Antibody mutations at the surface of a bacterial HPt domain

The target is a bacterial HPt domain-containing protein, with this sequence: MNQNIRNSYPAPDFTLLKEMAEGDHDFFMEIISLFLENAPAMVTAMKDSSDNEDLDKLRFVSHKILSDLHIVGIKYAIGTVESIEKSAGIGINERDLVKLAVEMINYGIEDLKKVK

The starting binder is an antibody Fv: VH: QVQLQESGPGLVKPSETLSLTCTVSGGSISTRDYYWGWIRQPPGKGLEWIGSIIWDVLPSYNPSLKSRVTISVDTSKNQFSLKMNSMTAADTAVYYCARQEEVTDPRYGVTTVSGTDYWGQGTLVTVSS VL: QSALTQPPSVSGAPGQRVAISCTGSSAKIRKGRSFHWYQQLPRTAPKLLIYGSNKRPSGVPDRFSGSQSGTSASLVITGLQPEDEADYFCQSYRIYLPNWVFGTGTKVTVL

In silico complex, binder last:
């Protein structure tokens, strides 16, 4: 029997983005499209910086993507990425949390691809 | 303290590729606080943003130029570069490299760019017609 | 070309007040509500003069001020001085989106 963990990640929460867009669907979609364009590179950079013990870059990438997660509503990943950023800032590489964050953000990317 | 210096050819033939390099001194190009950008100004005209990059991971480009522009970073030399393909006479301009500050918008808690606080001296690129 | 329109020129005598408008033409400059202003002296690179619509970097005299209303911004120079003769460019940005637009530029002449 396969264990399915997909149910641990809720749908993106668009409350903030809808508030920012104020009914402008083109603006809403511009934000989603930019995130989808940039996020794969940022996820790769998070994983690579952790693998290479580059804690300054890990802290930077974590800080940068937190803003993205907040605006596109991948809220379930925010706490994990916050912990990664804080730990990197005091010299600690939370490798297991980085693996989890990559999984969470990639899941959210796939959900956002379905938005029209 | 931070200084930006453009280098590259002053003359480019039509249809060829422009390559410019910006050398950053007095600070590291690998920083979370700054974007590194290219801006151009045709003689006697206004300013046009070409593109920007932060660290070495997030290039952004002016949509009107995106199909022919690449910005890249060489962290070992503390440099970033511009390549622009298919040059025409309309691309004749002074090209500036620039530093742009990142700030957090307090209303929504998202990062954004505050403005361009350091500019290189500029380098004139002429595309012969 | 540019989505931000400025008057081509303004002039004033020393000591006078001049104002430069910067107006968005496409109306959809929603969440890009911050404007920057640059001063460009002849044959030099631009210099950041006003950021965040109304803030001055260190070293910029308080006779320069900026304001914003809706999709428009204004730069005001009081106590106009001969060294203020330059080109002035506004710039807007939209929150989160990296598409930057500069204004058409305004030449300030000191009479």
């Amino acid at each position: 029997m396969n264990q399915n963990i997909r149910n641990s990640y809720p749908a993106p929460d668009f409350t903030l983005l809808k508030e920012m867009a104020e009914g402008d669907h083109d603006f809403f979609m511009e934000i989603i499209s930019l995130f989808l364009e940039n996020a794969p590179a940022m996820v790769t950079a998070m994983k690579d910086s952790s693998d290479n013990e580059d804690l300054d870059k890990l802290r930077f990438v974590s800080h940068k993507i937190l803003s993205d997660l907040h605006i596109v509503g991948i809220k379930y990943a925010i706490g994990t990425v916050e912990s990664i950023e804080k730990s990197a800032g005091i010299g600690i590489n939370e490798r297991d949390l980085v693996k989890l964050a990559v999984e969470m953000i990639n899941y959210g990317i796939e959900d956002l691809k379905k938005v029209k | 303290q931070v200084q930006l210096q453009e280098s590259g050819p002053g003359l480019v033939k039509p249809s060829e590729t422009l390559s410019l390099t910006c050398t950053v001194s007095g600070g590291s190009i690998s920083t979370r606080d700054y974007y590194w950008g290219w801006i151009r100004q045709p003689p006697g005209k206004g300013l046009e943003w070409i593109g920007s990059i932060i660290w070495d991971v997030l290039p952004s480009y002016n949509p009107s130029l995106k199909s022919r522009v690449t910005i890249s970073v060489d962290t070992s030399k503390n440099q970033f570069s511009l390549k622009m393909n298919s040059m025409t006479a309309a691309d004749t301009a002074v090209y500036y490299c620039a530093r742009q500050e990142e700030v957090t918008d307090p209303r929504y808690g998202v990062t954004t760019v505050s403005g361009t606080d350091y500019w290189g001296q500029g380098t004139l690129v002429t595309v012969s017609s | 070309q540019s989505a931000l329109t400025q008057p081509p020129s303004v002039s004033g005598a020393p000591g006078q007040r001049v104002a430069i408008s910067c107006t968005g033409s496409s109306a959809k400059i929603r969440k890009g509500r911050s404007f920057h202003w640059y001063q460009q002296l002849p044959r030099t690179a631009p210099k950041l003069l006003i950021y965040g619509s109304n803030k001055r970097p260190s070293g910029v005299p308080d006779r320069f001020s900026g304001s914003q209303s809706g999709t428009s911004a204004s730069l005001v120079i009081t106590g106009l001085q001969p060294e203020d003769e330059a080109d002035y460019f506004c710039q807007s940005y939209r929150i989160y989106l990296p598409n930057w637009v500069f204004g058409t530029g305004t030449k300030v002449t000191v009479l």

The site is mostly helical. One part surrounds F60, with K57 and K64 nearby. The other presents nonpolar M20, F27, I31, L34 and I71 alongside acidic E22, D24, E30 and D68. We mark the binder's heavy and light chains H: and L: and leave target residues unprefixed, numbering each chain sequentially rather than by an antibody scheme. Every structure and outcome here is computed, and none has been confirmed by experiment.

1. We begin with H:L58S in CDR-H2 and L:L97N in CDR-L3, and the modelled interface deteriorates. H:L58 lies against N38 and M42, which serine only grazes. L:L97 covers F27, E30, I31 and L34, while asparagine holds no lasting contact. Both lose packing, so we cannot divide the blame.

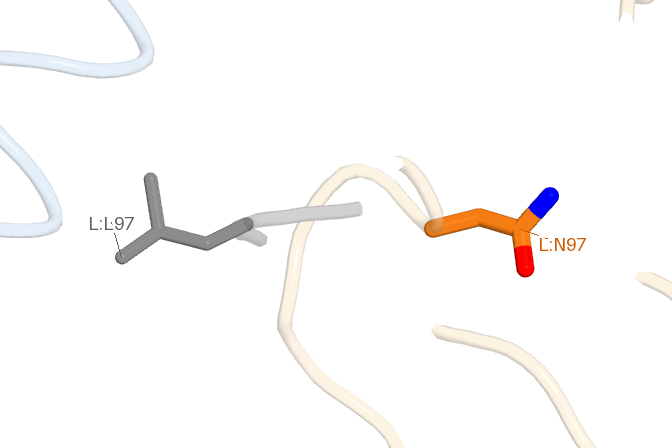
L:L97N, with the old binder laid onto the new pose and no target residue near enough to draw; close-ups show old side chains gray, new ones orange and target residues blue. Throughout, dashed lines are the polar contacts of just the one model drawn; some don't hold up in repeat predictions, and the text doesn't count them.

2. H:L58D alone is computed to be unfavorable. Aspartate trades the packing on N38 and M42 for a salt bridge to K64, and L:L97 slips off F27. An ion pair, which must compete with water, seems a poor substitute for leucine's packing.

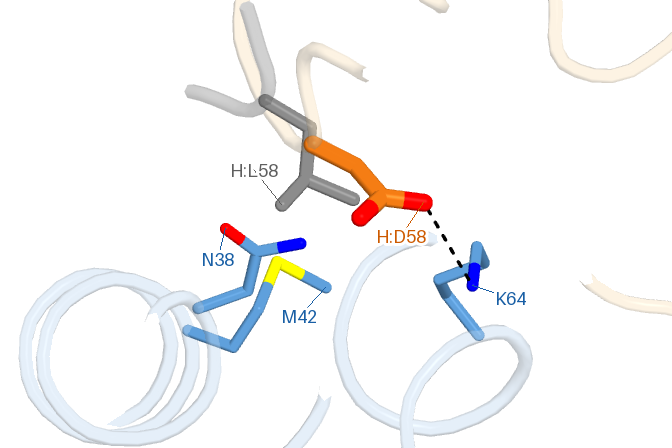
H:L58D with target N38, M42 and K64.

3. With H:T31S in CDR-H1, predicted affinity is essentially unchanged. Neither side chain steadily touches the target, so removing a methyl group plausibly matters little. We keep the starting design.

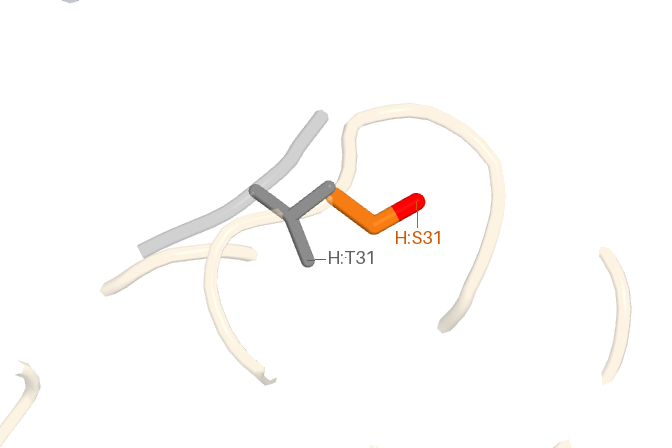
H:T31S, with no target residue near enough to draw.

4. Next comes H:I54K in CDR-H2, and predicted affinity is lower. Lysine still rests on F60, and H:V57 gains contact with V61, but the salt bridge from H:E102 to K64 disappears. A positive charge may be unwelcome on this lysine-bearing helix.

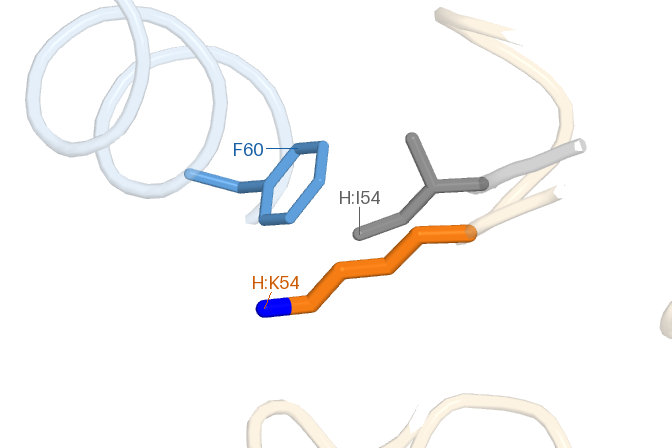
H:I54K with target F60.

5. Pairing H:Y35F with L:L97P is computed to be strongly unfavorable. The complex cannot be placed with confidence, so we have no new contacts to read. Phenylalanine lacks the hydroxyl that hydrogen-bonds to K64, and proline replaces a well-packed leucine while constraining the backbone. Either could be responsible.

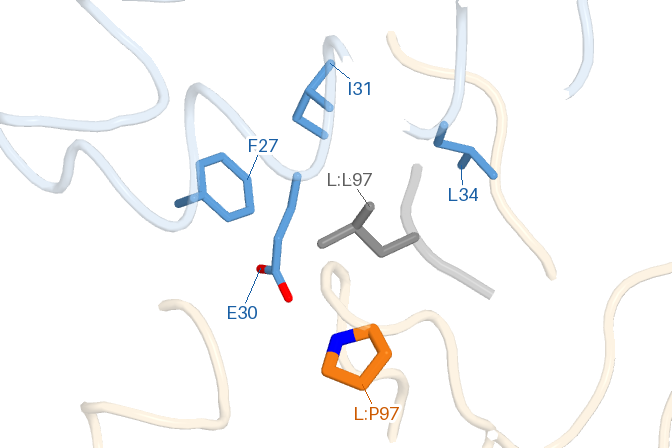
L:L97P, laid onto the earlier design's pose, with target F27, E30, I31 and L34.

6. Under H:I54M and H:E102A, the modelled interface deteriorates. Methionine stays on F60, but alanine in CDR-H3 gives up the salt bridge to K64. Hydrogen bonds from H:Y35 to K64 and from the H:T111 backbone to S67 also go, as does H:W55's contact with K57. The polar network around K64 appears important, though neither mutation is isolated.

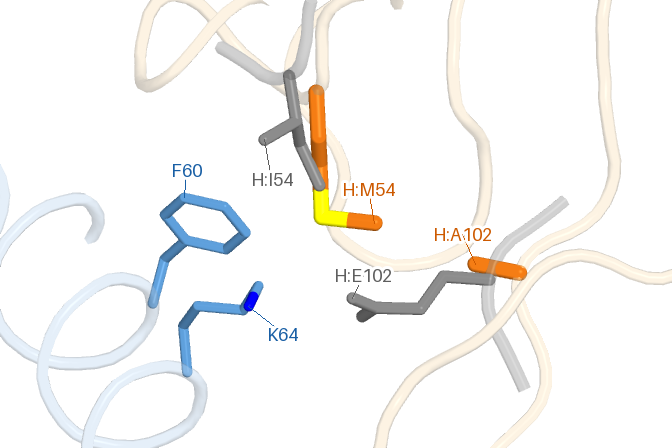
H:I54M and H:E102A with target F60 and K64.

7. L:Y96Q in CDR-L3 lowers predicted affinity. Tyrosine packs against I31, L34, D68 and I71 and hydrogen-bonds to D68. Glutamine keeps I71 and bonds to S67 instead, while L:R94 picks up F27. That apparently cannot replace a ring spanning the nonpolar surface.

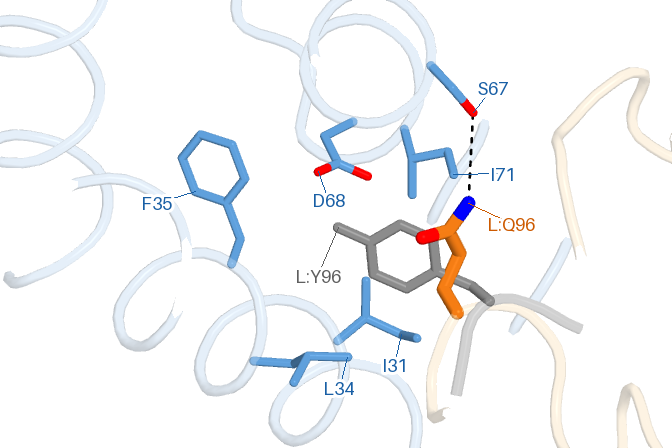
L:Y96Q with target I31, L34, F35, S67, D68 and I71.

8. H:Y108H with L:Y96W is computed to be unfavorable. Histidine in CDR-H3 retains L16 but loses M20. Tryptophan keeps tyrosine's packing and adds F35, yet the D68 hydrogen bond is gone and neighboring L:L97 leaves F27, E30 and I31. The larger ring may crowd its neighbor, although the histidine could also explain the result.

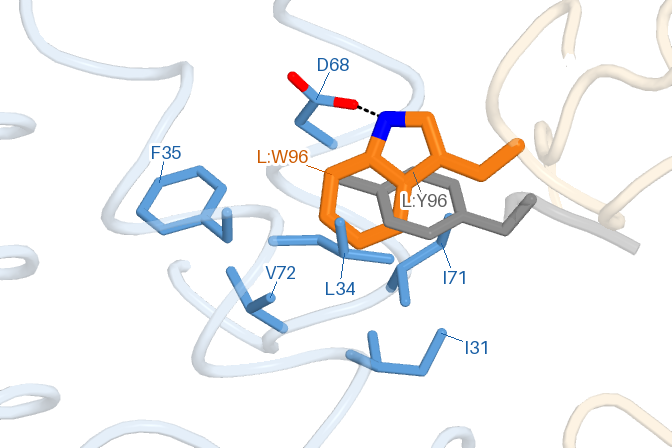
L:Y96W with target I31, L34, F35, D68, I71 and V72.

9. With H:T111L in CDR-H3, the modelled interface improves. Threonine hydrogen-bonds to K64; leucine packs against it instead, preserving both the packing on S67 and the backbone hydrogen bond to it. H:R32 also gains H63, and L:R94 gains F27. Lysine has a long hydrocarbon stem, and leucine probably covers it while H:Y35 and H:E102 serve the charged tip. This becomes the best design so far, and we build on it.

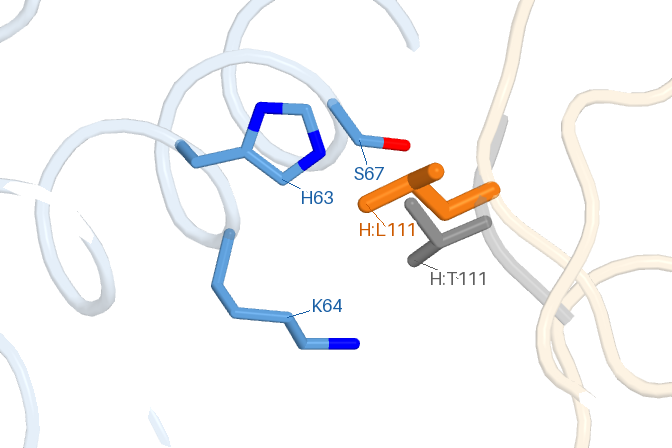
H:T111L with target H63, K64 and S67.

10. For H:R32D with H:L58T, predicted affinity is much lower. The CDR-H1 arginine sits near the like charge of R59, but it also packs on F60 and H63 and pairs with E85. Aspartate makes no stable contact, and threonine keeps M42 but loses N38. Any relief of repulsion seems outweighed by these combined losses.

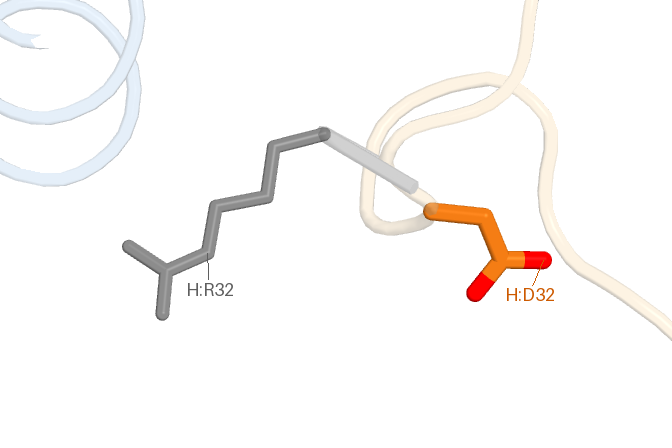
H:R32D, with the old binder laid onto the new pose and no target residue near enough to draw.

11. H:Y108F is computed to be about neutral. Both rings lie against L16, E19 and M20, suggesting that the ring does the work and the hydroxyl adds little. Tyrosine stays in the best design so far.

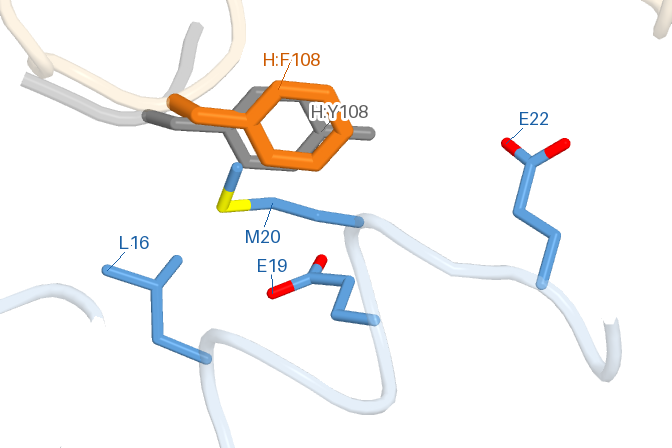
H:Y108F with target L16, E19, M20 and E22.

12. Now H:I54M accompanies H:V57E in CDR-H2, and the modelled interface deteriorates sharply. Both positions still touch F60, and glutamate adds a salt bridge to K57. Elsewhere, H:R32 loses H63 and H:W55 loses D56. A charge beside F60 may be costly, but methionine is never tested alone, and the contacts hardly explain so large a drop.

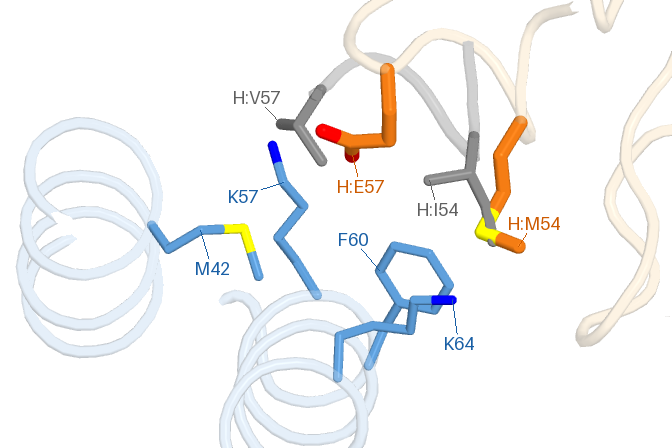
H:V57E and H:I54M with target M42, K57, F60 and K64.

13. L:R94N in CDR-L3 is computed to be unfavorable. Arginine lies on F27 and forms a salt bridge to E30, whereas asparagine touches only L34. Heavy-chain contacts shift too: some form with K57, K64 and E37, while those with H63, E85 and N38 break. A long, positive side chain appears to suit this meeting of aromatic and acidic residues.

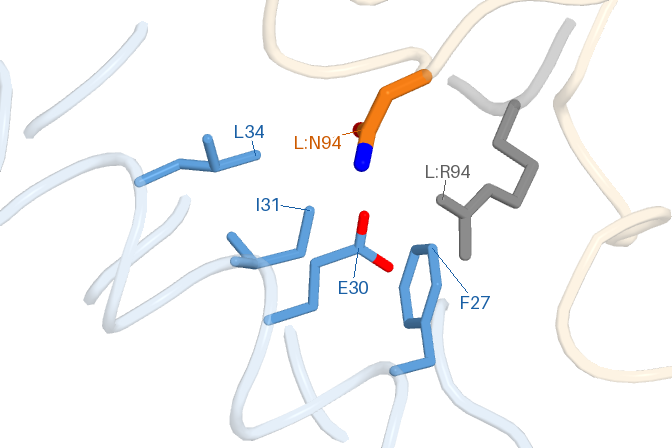
L:R94N with target F27, E30, I31 and L34.

14. Predicted affinity is lower with L:R30G and L:R94M. Glycine in CDR-L1 gives up the salt bridge to D24, and methionine only brushes F27 and cannot pair with E30. Among other shifts, L:Y96 loses its hydrogen bond to D68. This fits a preference for positive charge here, without separating the two arginines.

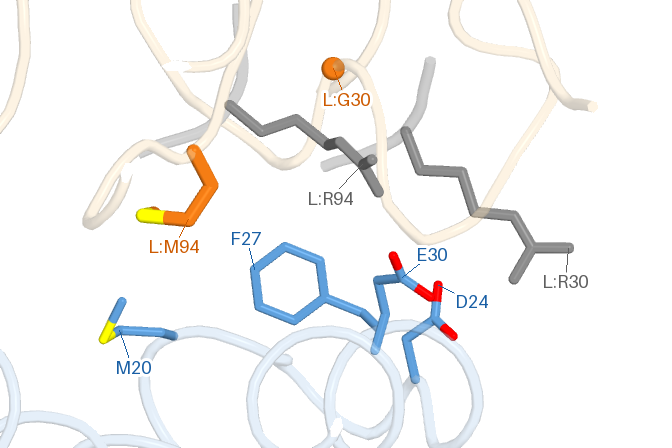
L:R94M and L:R30G with target M20, D24, F27 and E30.

15. When H:I54R joins L:A27I, the modelled interface deteriorates markedly. Arginine scarcely reaches F60, and CDR-L1 position 27 has no steady contact before or after. L:K31 gains a salt bridge to E22, but H:R32 loses H63 and E85, and H:Y35 loses K64. As in step 4, positive charge at H:54 may disturb the K64 network, though the light-chain mutation could contribute.

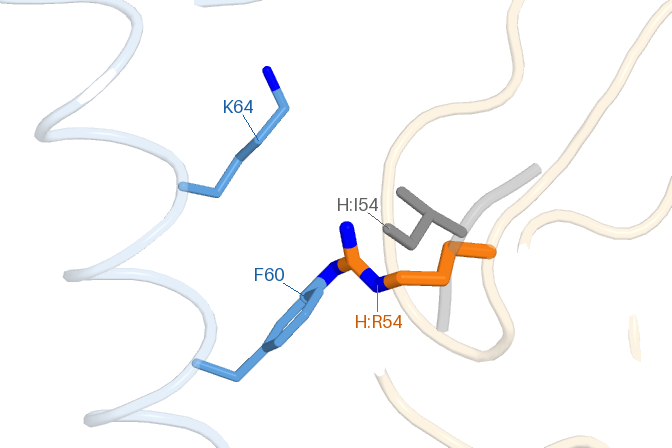
H:I54R with target F60 and K64.

16. H:S30I with L:K31A raises predicted affinity. Heavy-chain position 30, in CDR-H1, makes no steady contact with either side chain. In CDR-L1, lysine rests on E22, while alanine settles against A21 and F27. L:R94 takes over the D24 salt bridge from L:R30, and H:E102 adds packing on K64. The small side chain may allow a closer fit, but neither mutation is tested alone. We carry both forward.

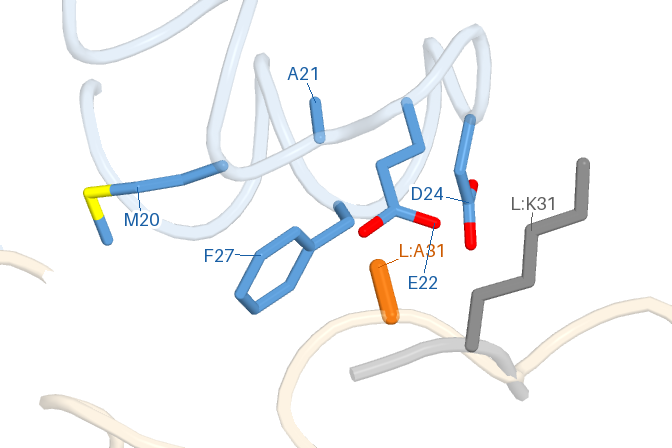
L:K31A with target M20, A21, E22, D24 and F27.

The best design overall therefore carries H:T111L, H:S30I and L:K31A. Its predicted affinity is much higher than the starting design's, and its modelled interface is moderately confident. Its sequence is: VH: QVQLQESGPGLVKPSETLSLTCTVSGGSIITRDYYWGWIRQPPGKGLEWIGSIIWDVLPSYNPSLKSRVTISVDTSKNQFSLKMNSMTAADTAVYYCARQEEVTDPRYGVLTVSGTDYWGQGTLVTVSS VL: QSALTQPPSVSGAPGQRVAISCTGSSAKIRAGRSFHWYQQLPRTAPKLLIYGSNKRPSGVPDRFSGSQSGTSASLVITGLQPEDEADYFCQSYRIYLPNWVFGTGTKVTVL

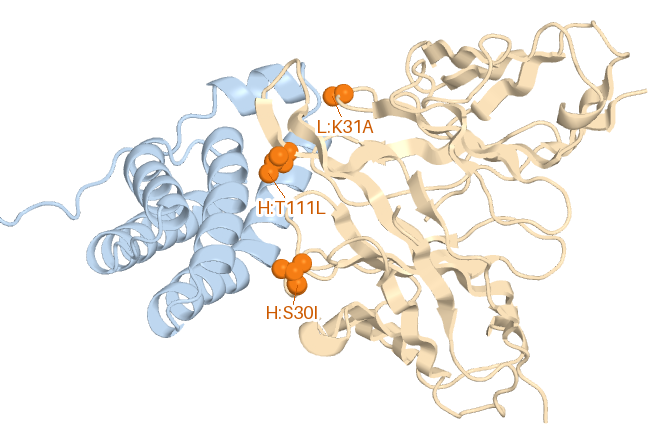
The whole final complex, with the target pale blue, the binder pale orange and side chains that differ from the start as orange spheres.

So what does this target want? Around F60, the predictions favor nonpolar packing from H:I54, H:W55 and H:V57, flanked by H:R32, with H:L58 covering N38 and M42. At K64, they favor polar partners for the tip, H:Y35 and H:E102, and leucine at H:111 alongside.

Across the nonpolar surface, they favor L:Y96, whose ring packs while its hydroxyl can bond to D68, together with L:L97 and a tyrosine or phenylalanine at H:108. The acidic edge at D24 and E30 suits arginine at L:94. Alanine at L:31 fits beside A21 and F27, though its support comes only in combination with H:S30I.

The predictions discourage charges at H:54, H:57 and H:58, and replacing well-packed side chains with small polar ones. Here, a new salt bridge or hydrogen bond is no guarantee of higher predicted affinity, especially when it costs existing packing.